User: How can a nanobody grip a surface where acidic and basic side chains sit among exposed backbone and hydrophobic groups? My target is a CENP-V/GFA domain-containing protein.

Target sequence: MMTFRGSCLCGEVAFEVDGPFDKFLNCHCSRCRKASGTAHSCEVVVKADALRWLQGEDLVTRFDLPRARSFATAFCNRCGSPLPHLTRSGREAIIPAGGFDQPLGAAPDRHVHWATRADWYVHGERLLIED

Starting nanobody: QVQLQESGGGLVQAGGSLRLSCAVSGSTSNILRTDWYRQAPGKQRELVASLGSSGRIRYADSVKGRFTITRDNAKNTVYLQMNSLKPEDTAVYYCHAGALLGSGSGNVVHYWGQGTQVTVSS

Predicted complex (target, then binder):
Amino acid sequence: MMTFRGSCLCGEVAFEVDGPFDKFLNCHCSRCRKASGTAHSCEVVVKADALRWLQGEDLVTRFDLPRARSFATAFCNRCGSPLPHLTRSGREAIIPAGGFDQPLGAAPDRHVHWATRADWYVHGERLLIED
Amino acid sequence: QVQLQESGGGLVQAGGSLRLSCAVSGSTSNILRTDWYRQAPGKQRELVASLGSSGRIRYADSVKGRFTITRDNAKNTVYLQMNSLKPEDTAVYYCHAGALLGSGSGNVVHYWGQGTQVTVSS
């Protein structure tokens, strides 16, 4: 079983996730766009007990969107970095993929809620690449 | 609503063994995992071993092969068997439980024991 470590920007929160991942996807819904501040979320989904907190779990703040049946975010209350959160059922963990500190050997395999994508979203092959 | 009480710490020579116990009482049906953490002087508290409600077990790399986490369901007690102890294992060991706040909630409440000192002399 492979494990993957991640952390927040300030380093005070660290976590570990067991692979393989149940899902790895980009979500283009309006809530995910607002929560991420970008065109889509990029998230890994695992069983809840595949996520462990190596340190700093008490610095994680959860936000449940009022009037949503199942939308939440979590972040480091020191640096604001997106961090893992559990689904309302408590059965799954949702992991922002940008928080991992090592190569995953996997990539998103789908876009979901494609119809609500941002009009400015560009699939990366049209973009100039600069070093 | 969950109470944790550790026991079994003490002073032991390098190469020796100790078994820590964490008695878990109160409302235990929403517990997602029960864990052992440790904190050495001047260091952050770090995960040592984790036992998920589905039975998934993980160990810190520094203790793999030497420590074993087990659960006695009849006694609601989680054990940490520590073998081949080294001076760098000296720390206060804490039992931790992560539990859901309630049904239909993804909020996790954290419960900690008071800690038990483990000292390994060379």
């Amino acid at each position: 079983m492979m494990t993957f470590r991640g952390s927040c920007l300030c380093g005070e929160v660290a976590f570990e996730v067991d692979g393989p991942f149940d899902k790895f996807l980009n979500c283009h819904c309006s809530r995910c766009r607002k929560a991420s501040g970008t065109a889509h979320s990029c998230e890994v989904v695992v069983k809840a007990d595949a996520l462990r907190w190596l340190q700093g779990e008490d610095l994680v703040t959860r936000f449940d969107l009022p009037r949503a049946r199942s939308f939440a975010t979590a972040f480091c209350n020191r640096c604001g970095s997106p961090l893992p959160h559990l689904t309302r059922s408590g059965r799954e963990a949702i992991i922002p993929a940008g928080g991992f500190d090592q190569p995953l050997g996997a990539a998103p395999d789908r876009h979901v809620h494609w119809a609500t994508r941002a009009d400015w979203y560009v699939h990366g092959e049209r973009l100039l690449i600069e070093d | 609503q969950v109470q944790l009480q550790e026991s079994g710490g003490g002073l032991v020579q390098a190469g020796g063994s100790l078994r820590l116990s964490c008695a878990v009482s109160g409302s235990t049906s929403n517990i997602l995992r029960t864990d052992w953490y440790r904190q050495a002087p001047g260091k952050q508290r770090e995960l040592v071993a984790s036992l998920g409600s589905s039975g998934r077990i993980r160990y810190a790399d520094s203790v793999k092969g030497r420590f074993t986490i087990t659960r006695d369901n009849a006694k609601n007690t989680v054990y940490l068997q520590m073998n081949s102890l080294k001076p760098e294992d000296t720390a206060v060991y804490y039992c931790h439980a992560g539990a859901l706040l309630g049904s239909g909630s993804g909020n996790v409440v954290h419960y900690w024991g008071q800690g038990t000192q483990v000292t390994v002399s060379s």

Expert: It must repay the cost of stripping water from polar groups with well-placed partners, while also fitting the surface's shape. All structures and outcomes here are computed predictions, untested by experiment. Numbering runs sequentially along each chain, not by an antibody scheme.

User: What do R56M in CDR2 and G104Q in CDR3 do?

Expert: Predicted binding is weaker than for the starting design. Binder R56 originally forms salt bridges with target D18 and D49 and rests against A50, while binder G104 grazes target R88. Methionine cannot make those bridges, a plausible cost, but the mutant has no reliable placement and the changes cannot be judged separately.

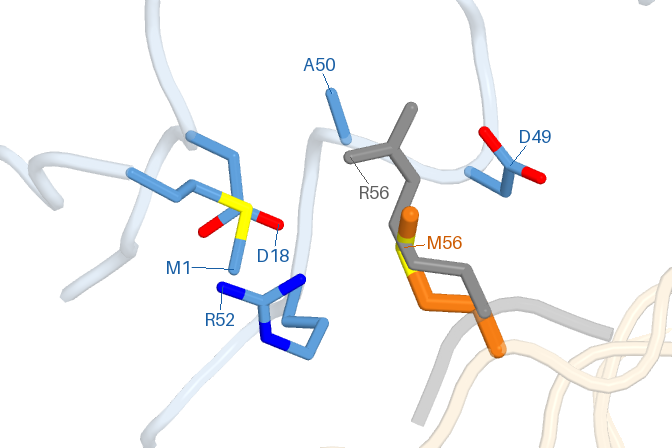
R56M near target D18, D49 and A50, with the old side chain gray, the new one orange and target residues blue. Each close-up shows one of several predicted models, with close polar atoms joined by dashes; the text counts only contacts that most of the models share.

User: What about S54R in CDR2 with G106I in CDR3?

Expert: This pair is expected to hurt greatly, so the starting design stays. There, binder S54 hydrogen-bonds to target D49, and the backbone of binder G106 to target R62. Either larger side chain might crowd its site, though the mutant's position is too uncertain to tell.

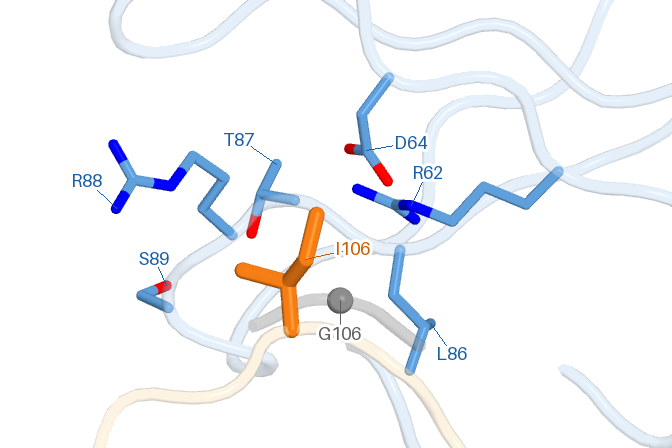
G106I, laid onto the earlier design's pose, near target R62, L86 and R88.

User: And V108A in CDR3?

Expert: Predicted affinity decreases sharply from the start. Binder V108 only brushes target E57 and L86, and the alanine mutant finds no convincing bound arrangement. Such light contact does not explain the loss; perhaps valine supports the loop's shape.

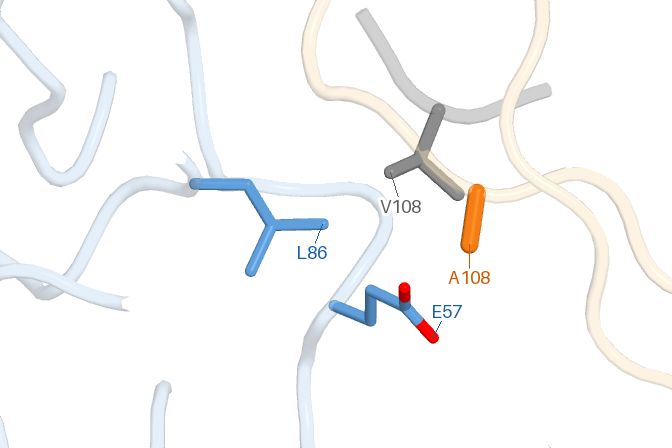
V108A beside target E57 and L86.

User: How does R56L fare alone?

Expert: By the model, it is far less likely to bind than the start. Leucine cannot reproduce arginine's salt bridges to target D18 and D49, and no dependable complex emerges. This suggests that the acidic patch needs more than hydrophobic bulk.

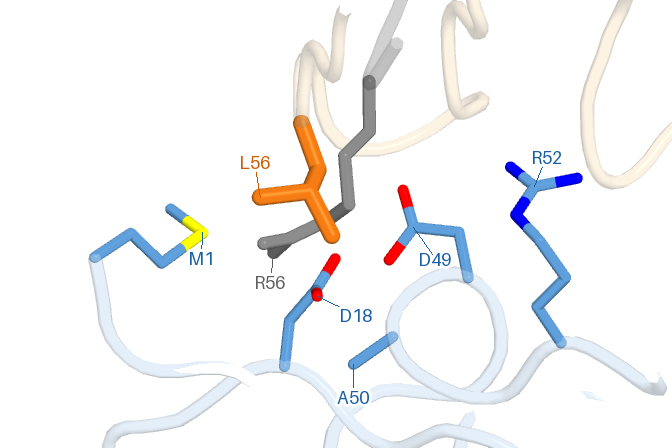
R56L near target D18, D49 and A50.

User: What happens with N107K in CDR3?

Expert: Predicted binding is stronger, making this the best design so far. Asparagine's hydrogen bond to target D64 disappears, and lysine finds no lasting partner. Meanwhile, a bond to the backbone of target R88 shifts from the backbone of binder S105 to that of G104, and the S105 backbone now bonds to target R62. The benefit may come from this loop adjustment.

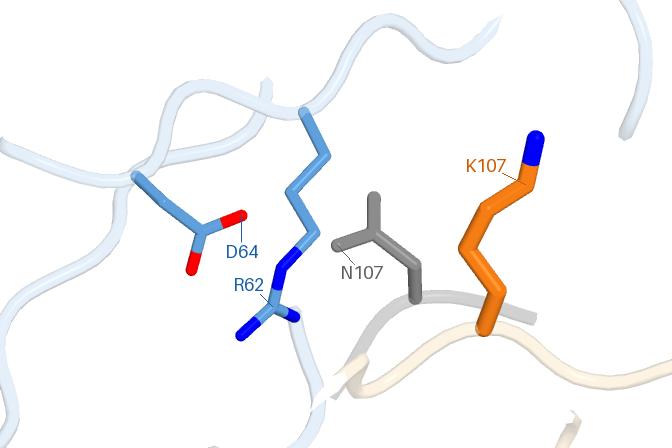
N107K near target R62 and D64.

User: With that carried forward, what does I57L in CDR2 do?

Expert: Predicted affinity is essentially unchanged, and the change is not kept. Both isomers merely skim target M1. Binder G104 loses its bond to the backbone of target R88, with little apparent consequence.

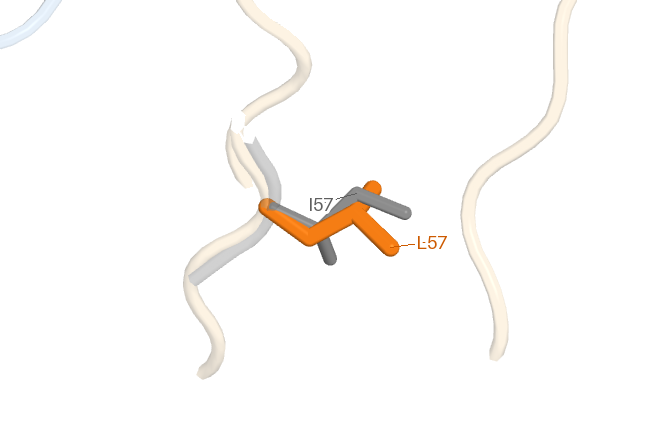
I57L, with no target residue close enough to be drawn.

User: How about H110R in CDR3?

Expert: It is expected to hurt relative to the N107K design. Binder H110 lies against target E57 and hydrogen-bonds to it. Arginine substitutes a salt bridge, and the backbone of binder G106 gains a bond to target R62. Histidine stays, its close fit apparently worth more than the charge pairing.

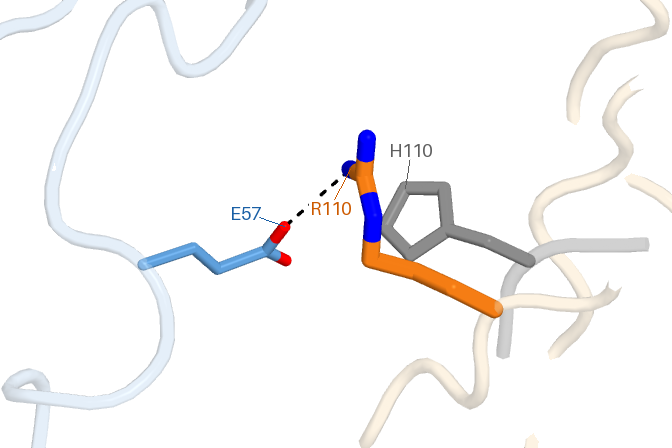
H110R beside target E57.

User: What do G104R and K107R do together in CDR3?

Expert: Predicted affinity increases, and both join the best design so far. Unlike the unengaged lysine, binder R107 forms a salt bridge with target D64 and lies against target R62 despite their like charges. Binder position 104 keeps a backbone hydrogen bond to target R88, but loses the backbone-to-backbone pairing and brings positive charge nearby. The backbone of binder G106 also bonds to target R62. The new bridge is a plausible contributor, although neither change is isolated.

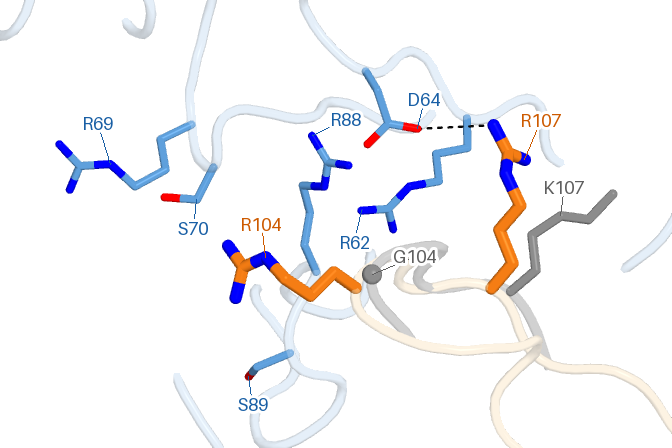
G104R and K107R near target R62, D64 and R88.

User: And G106A with R107S in the same loop?

Expert: Predicted binding is much weaker, so neither is kept. Binder G106 uses its backbone to bond with target R62 and R88, whereas alanine instead leans on target L86. Serine loses arginine's contacts with target R62 and D64, and binder R104 and S105 lose backbone hydrogen bonds too. Either change could be unsettling this whole stretch.

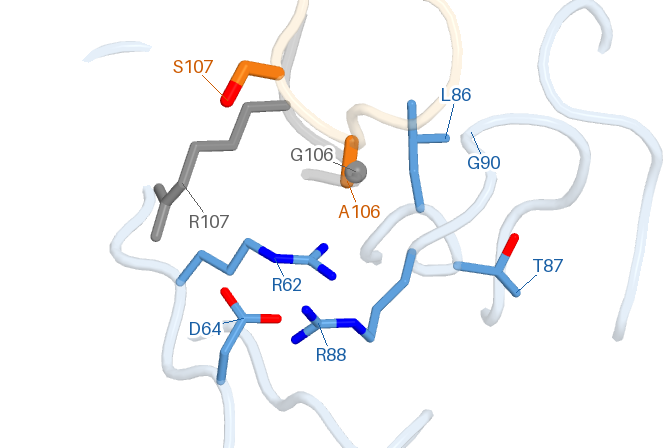
G106A and R107S near target R62, D64, L86 and R88.

User: What does G98F in CDR3 do?

Expert: It is expected to help greatly, giving a new best design so far. Glycine has no persistent target contact, while phenylalanine lightly touches target A48, L51, W53 and E57. Binder V108 now settles against target L86, and binder R107 bonds to the backbone of target R62. Binder R104's charge is no longer close to target R88, though binder R56 loses its packing against target D49. The ring may fill a gap and brace CDR3, since its own contacts seem too light to explain the gain.

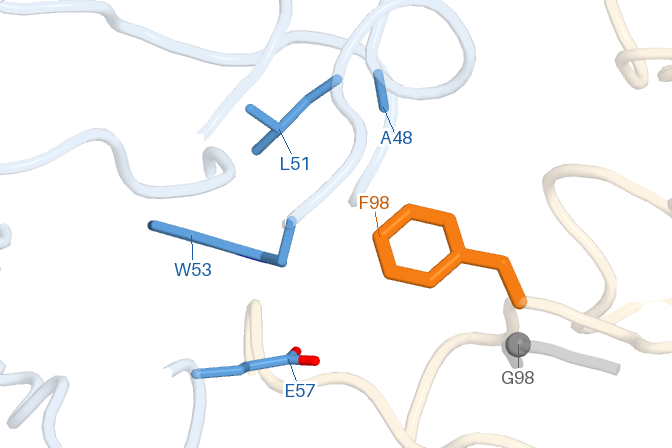
G98F near target A48, L51, W53 and E57.

User: What about G106D?

Expert: Predicted affinity decreases steeply against the design carrying F98. Aspartate forms a salt bridge with target R62 but approaches the negative target D64. Glycine's backbone bonds to target R62 and R88 vanish, as do hydrogen bonds from binder S105 and R107 to target R62. A salt bridge seems a poor exchange for that network.

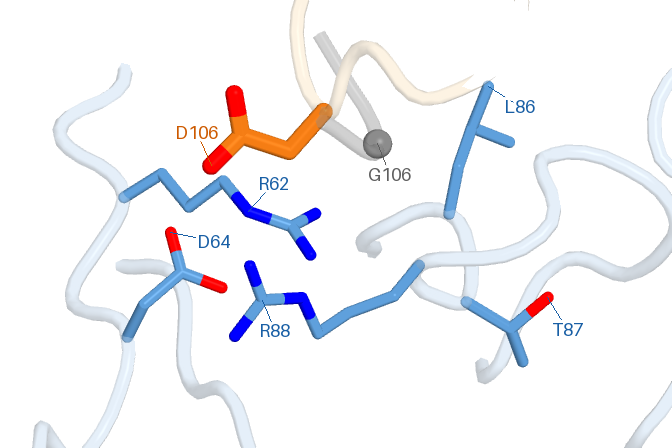
G106D near target R62, D64 and R88.

User: How do L32M in CDR1 and S53F in CDR2 fare?

Expert: The model makes this mutant much less likely to bind than the best design so far. Binder residue 32 leaves target A48 for L86 and G90. Binder F53 retains serine's backbone bond to target D49 and adds packing against D49 and R91. Among other shifts, the backbone of binder S105 switches from target R62 to R88. Added bulk may displace the loops, but neither change can be singled out.

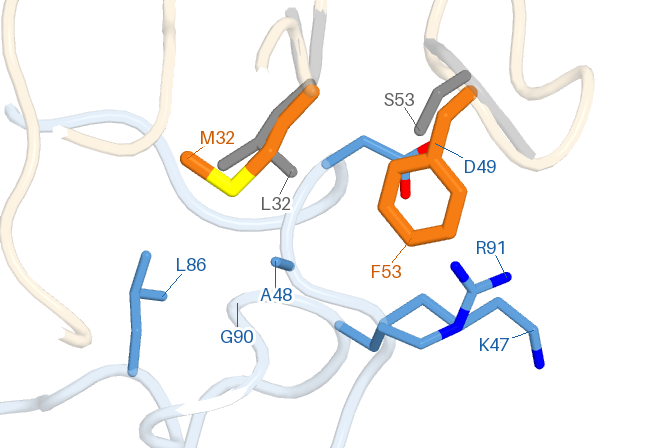
L32M and S53F near target A48, D49, L86, G90 and R91.

User: And G106P?

Expert: Predicted binding is far weaker, so glycine stays. Proline presses against target R62 and R88 without glycine's backbone bonds, and binder S105 and R107 lose their hydrogen bonds to target R62. Proline restricts the backbone and lacks an amide hydrogen. Given the other mutants at this position, the broader need is probably glycine's small size or flexibility.

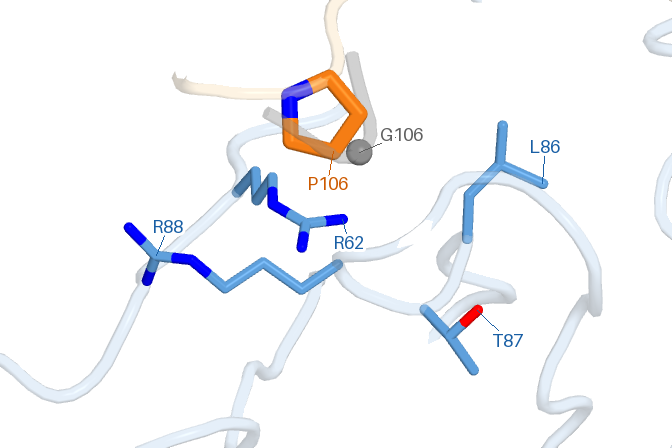
G106P near target R62, L86 and R88.

User: What does R33K in CDR1 do?

Expert: It is expected to hurt and is not adopted. In the best design so far, binder R33 hydrogen-bonds to the backbone of target D49 and L51 and lies along target R52. Lysine keeps the L51 bond but only rests against D49, and stays near R52's positive charge without the packing. Binder R107 also loses its bond to the backbone of target R62. Arginine's broad, flat tip probably spans this site better.

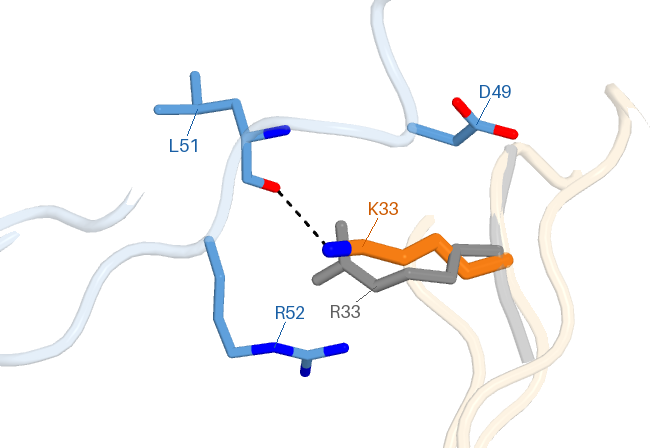
R33K near target D49, L51 and R52.

User: What about G55P in CDR2 with R104Q in CDR3?

Expert: Predicted binding stays about level, and neither is carried forward. Before and after, binder position 55 only grazes target D49, and position 104 target R88 and S89. Binder S54 and R56 gain packing against target K47 and D49 respectively, while binder R107 loses its bond to the backbone of target R62. Both positions may be tolerant, or their effects may cancel.

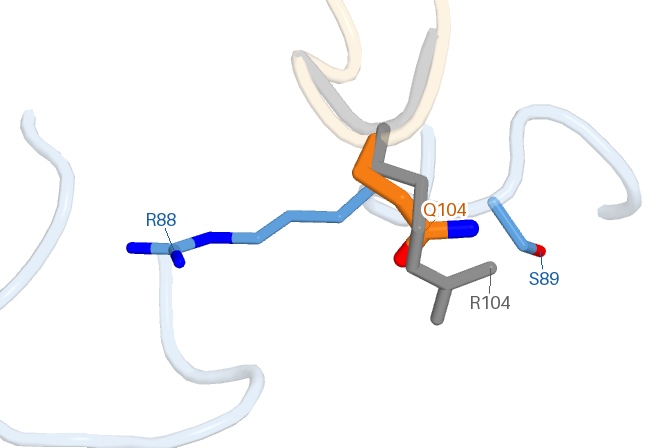
R104Q near target R88 and S89.

User: Which design is best overall?

Expert: The one carrying G98F, G104R and N107R relative to the start. Its predicted binding is far stronger, and its interface is modelled with confidence.

Final sequence: QVQLQESGGGLVQAGGSLRLSCAVSGSTSNILRTDWYRQAPGKQRELVASLGSSGRIRYADSVKGRFTITRDNAKNTVYLQMNSLKPEDTAVYYCHAFALLGSRSGRVVHYWGQGTQVTVSS

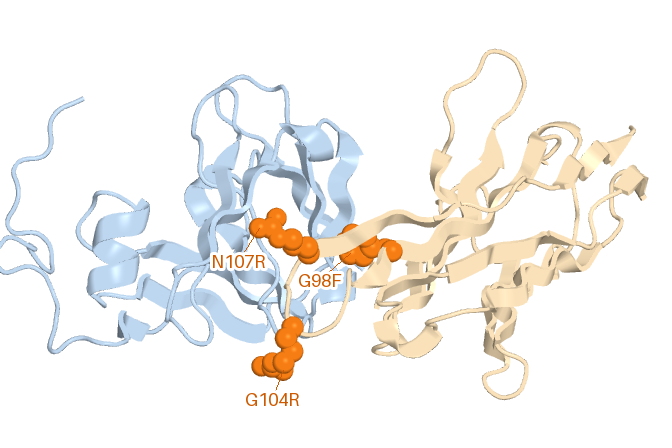
The final complex, with the target pale blue, the binder pale orange and side chains that differ from the start as orange spheres.

User: What does this target want from a binder?

Expert: The predictions favor arginines facing its acidic groups: binder R56 at target D49, R58 at target E16 and D18, and R107 at target D64. They also favor binder R33 against the target's backbone and histidine at 110 against target E57. Target R52 is met by binder D35, Y37, L47 and S50, although no mutant probes those positions.

In CDR3, they favor phenylalanine at 98, valine at 108 near target L86, and glycine at 106, where the binder's backbone reaches target R62 and R88. Binder positions 55, 57 and 104 appear more permissive.

They disfavor a hydrophobic replacement for R56, lysine at 33, trimming V108, any side chain tried at 106, and L32M combined with S53F. They also argue against adding a salt bridge at the expense of close packing or backbone hydrogen bonds.